Mutations in a minibinder against a Rathayibacter cupin domain

A site that mixes exposed strands with loops poses a chemical problem: a binder must cover aromatic and aliphatic side chains without stranding the polar groups among them. The target here is a cupin domain-containing protein from an unclassified Rathayibacter, possibly one domain of a longer chain, and the binder has 86 residues. All structures and binding effects described below are computed, and none has been measured.

Target sequence: MAGGPGRRTEAYLFTAQPGQSDDVDFVHQGEEFVFVTEGTAMLTYADGASHTVSAGESITIETSRPHRWSVPADAGGAARYLLVTTPPGAPAG

Starting binder sequence: PRLRLTPEADPDDNSVDVTATLEDADPDDSVSVSVSVDQDGNEVTIDVPIKYKAKGRDRTKRVNMSMFYSFLIAHPGAQFIINLEN

Predicted structure:
Amino acid sequence: MAGGPGRRTEAYLFTAQPGQSDDVDFVHQGEEFVFVTEGTAMLTYADGASHTVSAGESITIETSRPHRWSVPADAGGAARYLLVTTPPGAPAG
Amino acid sequence: PRLRLTPEADPDDNSVDVTATLEDADPDDSVSVSVSVDQDGNEVTIDVPIKYKAKGRDRTKRVNMSMFYSFLIAHPGAQFIINLEN
Repeated sequence: MAGGPGRRTEAYLFTAQPGQSDDVDFVHQGEEFVFVTEGTAMLTYADGASHTVSAGESITIETSRPHRWSVPADAGGAARYLLVTTPPGAPAG
Repeated sequence: PRLRLTPEADPDDNSVDVTATLEDADPDDSVSVSVSVDQDGNEVTIDVPIKYKAKGRDRTKRVNMSMFYSFLIAHPGAQFIINLEN
């Protein structure tokens, strides 16, 4: 396989229901950009710091910091968000 | 104590293995864990039943995670952390 720039950005569209949480922190190298299109999502770091991201808002985080995304159980509905990651370690070509 | 899961996807076999590592345990703590990985195309489900003793109490926890195989291929070294303290 030869030629062409490597693609390093991955994009996902998630829907999460109120109260949805696996009680699991994620750790991966790189950065993560999240744009919420519907509802409200909550980002929680392992040290307890949290941020609420509502529809129309975005946040970029360092994903080497253990973190998780959830939707509060008392939220009025599901959250829908676009999550864009930059994977670690790909050399600049 | 916490349980650190390290999935490793192998594109040659189209497979994924998960290694579990126990961290920050006191000498009197004990943890029994099994990890089951199910893969259906691009969907990976990891089921982790945990039995542990901490602070003199027997406890159970079960974690079930779903993720994309393509995510694991794109993010070598991704890890998941289960906190066993309550």

In the starting model, binder strand 6 pairs its backbone with target D25 and V27. Strand 5 meets target D23, V24 and Y12, while helix 1 and the following loop reach target E10, Y12, H28, T85 and P87. Mutations always refer to the binder, and each variant is made from, and compared with, the best design so far.

Variant 1. K61F, F68Y and H75F together give a poorer predicted binder. In the starting design, binder K61 forms a salt bridge with target D23, F68 rests on target Y12, and H75 hydrogen-bonds to target T85 beside P87. Phenylalanine can make neither polar interaction, which may explain the decline. However, the variant cannot be placed reliably on the target, and the three effects cannot be separated. The starting design is retained.

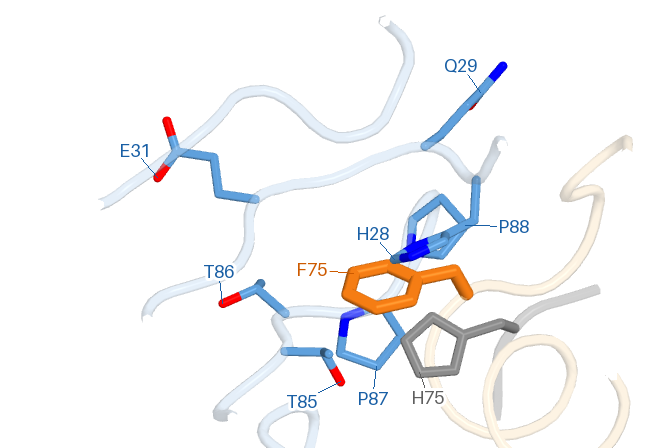
H75F laid onto the earlier design's pose near target H28, T85 and P87, with the old side chain gray, the new one orange and target residues blue. Dashes in these pictures mark polar contacts in a single prediction; a bond that most other predictions lack is treated as absent in the text.

Variant 2. With N64H, F68P and F71Y, predicted binding is stronger. In helix 1, binder F71 only lies against target Y12 and H28. Y71 hydrogen-bonds to target H28 and E32, makes a backbone hydrogen bond with Y12, and contacts the rings of Y12 and F26. A hydroxyl-bearing ring plausibly suits this partly polar spot, although the mutation is not tested alone. In strand 5, P68 keeps the contact with target Y12, and position 64 has no lasting contact before or after. All three mutations are carried forward.

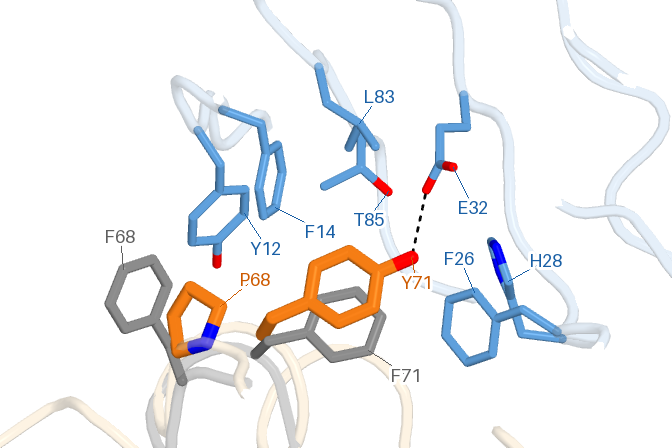
F71Y and F68P with target Y12, F14, F26, H28 and E32.

Variant 3. A74H leaves predicted binding essentially unchanged. Binder A74, in helix 1, touches target P87. Histidine keeps that contact and also reaches target E10, with which it forms a hydrogen bond. Meanwhile binder H75 loses contact with target H28, which may offset the gain. The mutation is not adopted here.

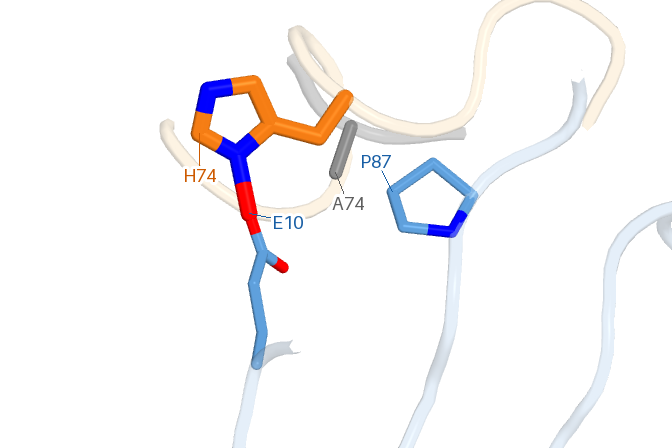
A74H with target E10 and P87.

Variant 4. The combination of H64N, P68F and A74P is far less likely to bind, by the model. The first two mutations restore starting residues in strand 5, and the third replaces the alanine against target P87. Proline lacks a backbone NH and could distort helix 1, making it a reasonable suspect. No dependable complex emerges to support this, and the reversions may also contribute. The variant is discarded.

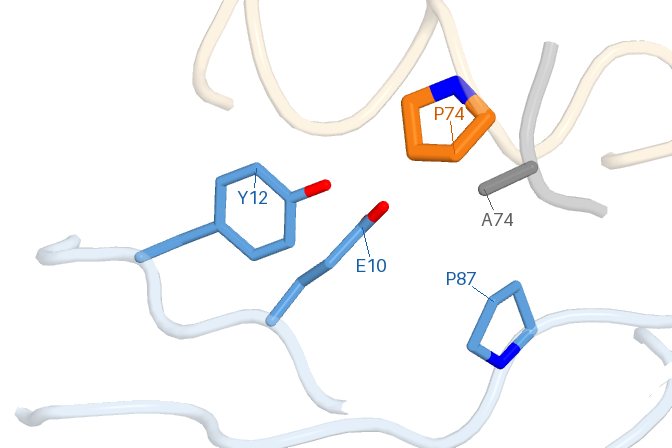
A74P with target E10, Y12 and P87.

Variant 5. A74H, I81L and E85D yield a better predicted binder. H74 again bonds to target E10 and touches P87. In strand 6, L81 preserves the backbone pairing with target D25 and the contact with P66, and it regains a contact with V27 that I81 lost in variant 2. Binder residue 85 has no persistent target contact in either form. Because A74H alone is neutral, leucine's fit against this nonpolar pair is a plausible source of the gain, though E85D or a joint effect cannot be excluded. All three are kept.

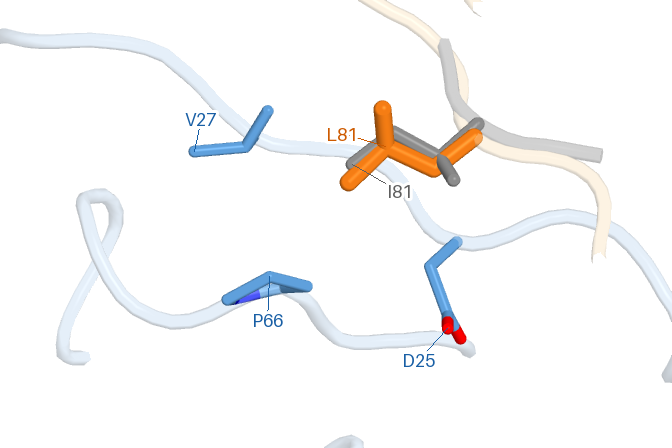
I81L with target D25, V27 and P66.

Variant 6. A78I makes predicted binding much weaker. Binder A78 sits in the loop leading into strand 6 and touches target F26. A larger, branched side chain may not be accommodated with the neighbors present in this design, but the modelled placement is too uncertain to show a clash. Alanine stays for this step.

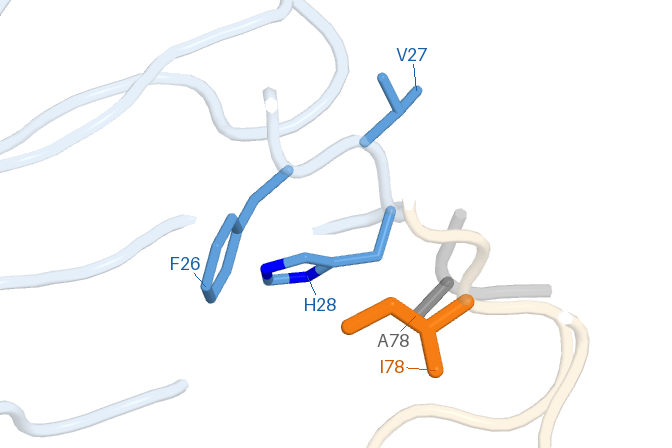
A78I with target F26, V27 and H28.

Variant 7. The pair P76S and Q79D is greatly inferior by the score. Binder P76 is a loop residue without a stable target contact, while Q79 pairs its backbone with target V27. Losing proline may loosen the loop, and aspartate is a poor strand former that adds negative charge near an acidic target. Both ideas are conjecture, since no reliable pose is obtained. Neither mutation is kept.

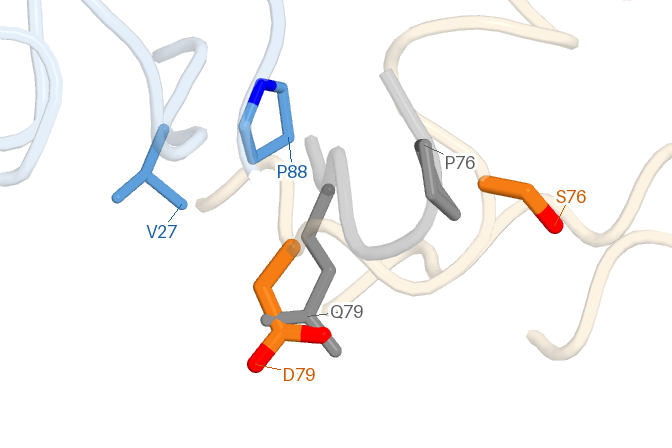
Q79D and P76S laid onto the earlier design's pose, with target V27 and P88.

Variant 8. H74N produces a poorer predicted binder. Asparagine still hydrogen-bonds to target E10 and adds a bond to Y12, but it no longer touches P87, as both histidine and alanine do. Binder S70 also loses its hydrogen bond to target Y12. The new bond thus appears merely to replace an existing one, while nonpolar contact is given up. H74 is retained.

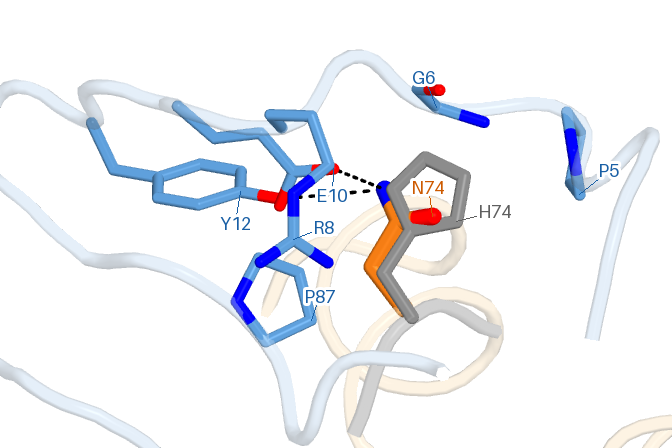
H74N with target E10, Y12 and P87.

Variant 9. Predicted binding is weaker with F80W. Both rings lie on target V24 and F26 from strand 6, so the larger one finds no new partner. The losses occur in helix 1: binder S70 and Y71 lose hydrogen bonds with target Y12, and H74 leaves target P87. The bulkier indole may shift the helix relative to the target. F80 remains.

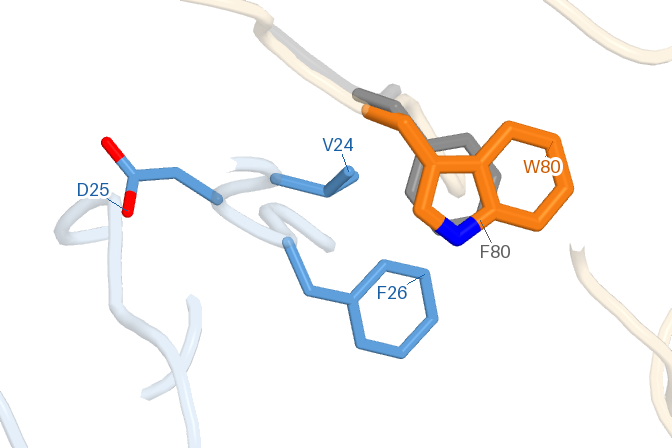
F80W with target V24, D25 and F26.

Variant 10. H74W, A78E and L81A together make a far poorer predicted binder. They replace the histidine bonded to target E10 with a bulky ring, put a charge beside target F26, and shorten the side chain covering target V27 and P66. Any of these could be costly, and without a credible complex none can be singled out. The best design so far is unchanged.

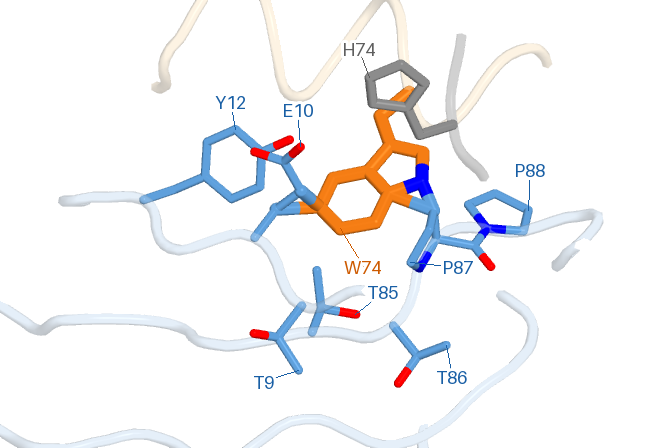
H74W with target E10, Y12, T85 and P87.

Variant 11. With V63I, H75F and N83T, the design is much less likely to bind, by the model. Beforehand, binder V63 touches target V24, N83 has no regular contact, and H75 hydrogen-bonds to target T85 while lying against P87 and P88. The variant has no trustworthy pose. It shares H75F with variant 1, suggesting that position 75 needs a polar group, though other mutations are present both times. It is set aside.

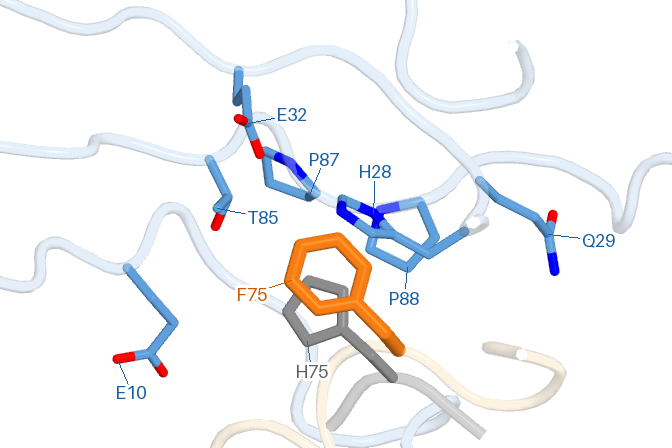
H75F with target H28, T85, P87 and P88.

Variant 12. M65V with Q79S is superior by the score. S79 pairs with target V27 as glutamine does, since that bond uses only the backbone, and position 65 in strand 5 makes no consistent contact either way. The gains lie elsewhere: binder K61 forms a salt bridge with target D23, and M67 meets target F26. The smaller side chains may let strand 5 settle differently, but their own contacts do not explain the result. Both are carried forward.

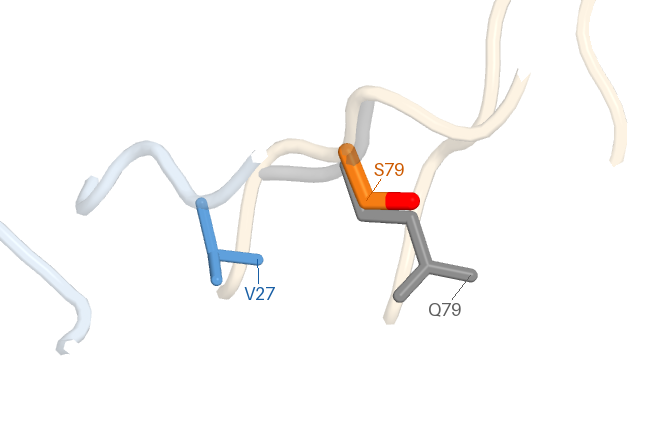
Q79S with target V27.

Variant 13. H75Y is about as likely to bind as the best design so far, by the model. Tyrosine gives up histidine's hydrogen bond to target T85 and its contacts with P87 and P88. Instead it bonds to target E32 and the T86 backbone, lying against H28, E32 and T85. Binder H74 also trades target E10 and P87 for R8 and T85. The exchange appears even, and it suggests that a larger ring is tolerated here if it can hydrogen-bond. H75 is kept.

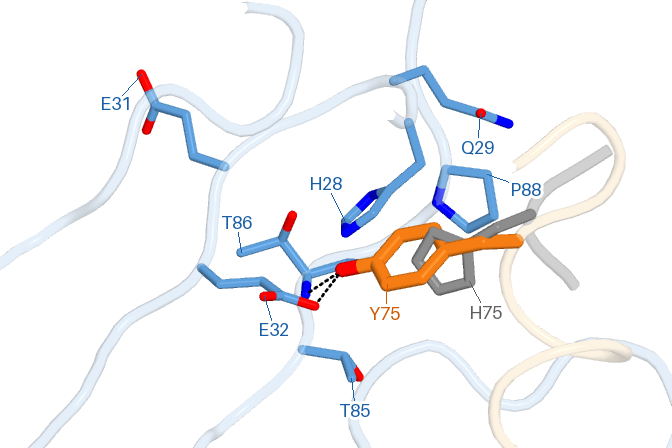
H75Y with target H28, E32, T85 and T86.

Variant 14. A78I, made on the design that now carries V65 and S79, gives stronger predicted binding. Where alanine touches target F26, isoleucine lies against H28. Strand 5 also engages further: binder V63 meets target D23, H64 makes a backbone hydrogen bond with D23, and V65 reaches V24. Binder K61 loses its salt bridge, Y71 its contact with target F26, and H75 its contact with target P88. The same mutation is strongly unfavorable in variant 6, so its value apparently depends on M65V, Q79S or both. I78 is adopted.

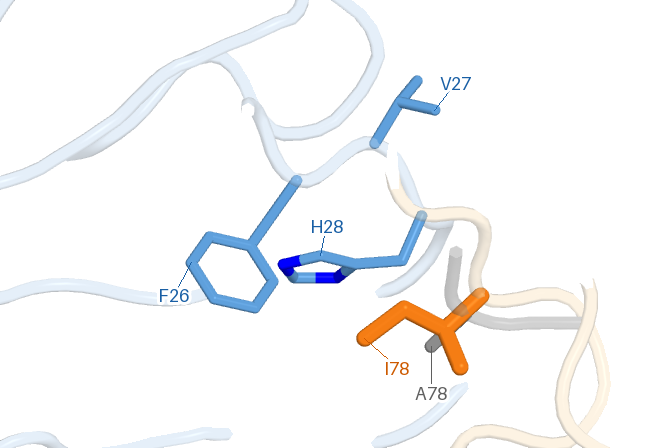
A78I with target F26, V27 and H28.

Variant 15. R62V plus V63A is inferior by the score. In strand 5, binder R62 only grazes target D23, and valine there has no sustained contact. Binder V63 sits against target D23 and V24, which alanine scarcely reaches. The lost packing is a likely cause, although removing a positive charge near D23 may also matter. Neither mutation is adopted.

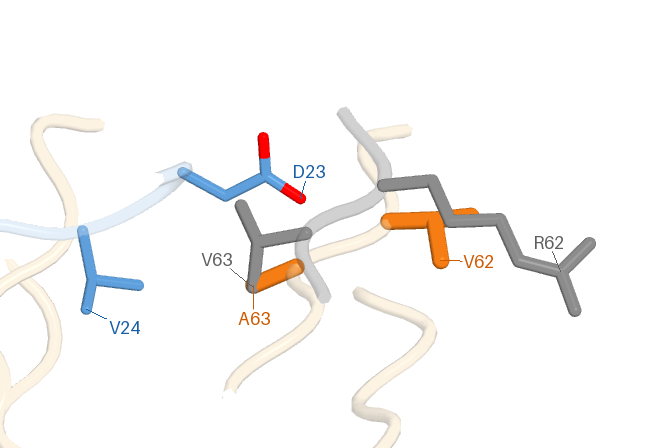
V63A and R62V with target D23 and V24.

Variant 16. K53R makes no appreciable difference to predicted binding. The position lies in binder strand 4, and neither side chain holds a contact with the target. A neutral result is unsurprising for a swap that preserves charge away from the interface. K53 stays.

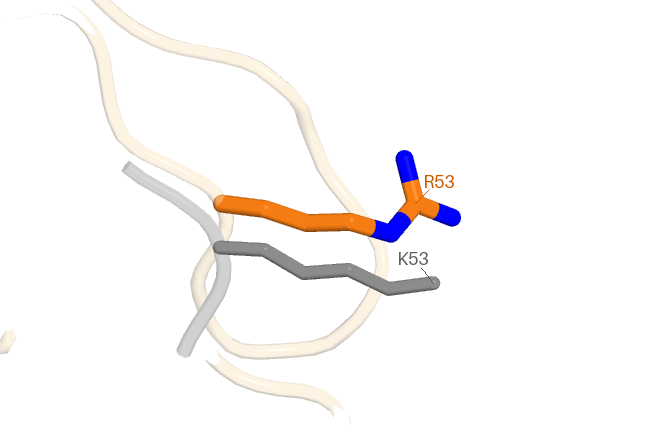
K53R, with no target residue close enough to be drawn.

The best design overall is variant 14, which carries N64H, M65V, F68P, F71Y, A74H, A78I, Q79S, I81L and E85D. It is a far better predicted binder than the starting design, and its interface is modelled with confidence.

Final binder sequence: PRLRLTPEADPDDNSVDVTATLEDADPDDSVSVSVSVDQDGNEVTIDVPIKYKAKGRDRTKRVHVSMPYSYLIHHPGISFLINLDN

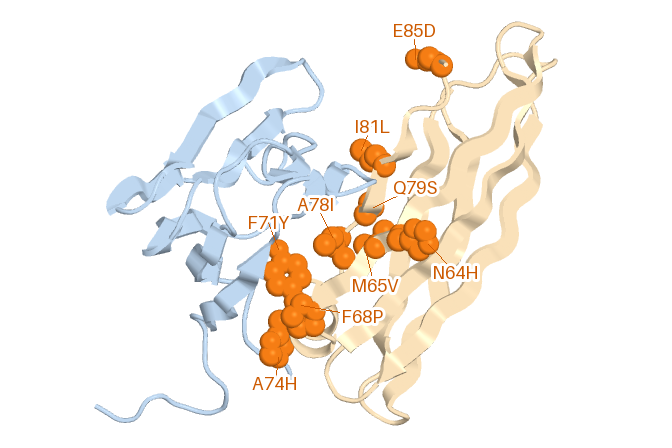
The whole final complex, with the target pale blue, the binder pale orange and side chains that differ from the start as orange spheres.

The predictions favor a binder that pairs a strand with the backbone of target D25 and V27, here through S79 and L81, with leucine also covering target V27 and P66. They favor moderately sized nonpolar side chains over target V24 and F26, supplied by binder V63, V65, M67, F80 and I82, and P68 against target Y12 and F14. The more polar part of the site appears to suit rings that both pack and hydrogen-bond: binder Y71 at target H28 and E32, H74 at E10 and P87, and histidine or tyrosine at position 75 near T85. Binder S70 adds a bond to target Y12. Isoleucine at 78, against target H28, is favored only alongside V65 and S79.

The predictions argue against tryptophan at binder position 80 and asparagine at 74. With less certainty, because these changes occur only in combinations, they also disfavor phenylalanine at 75, proline or tryptophan at 74, acidic residues at 78 or 79, and alanine at 63 or 81.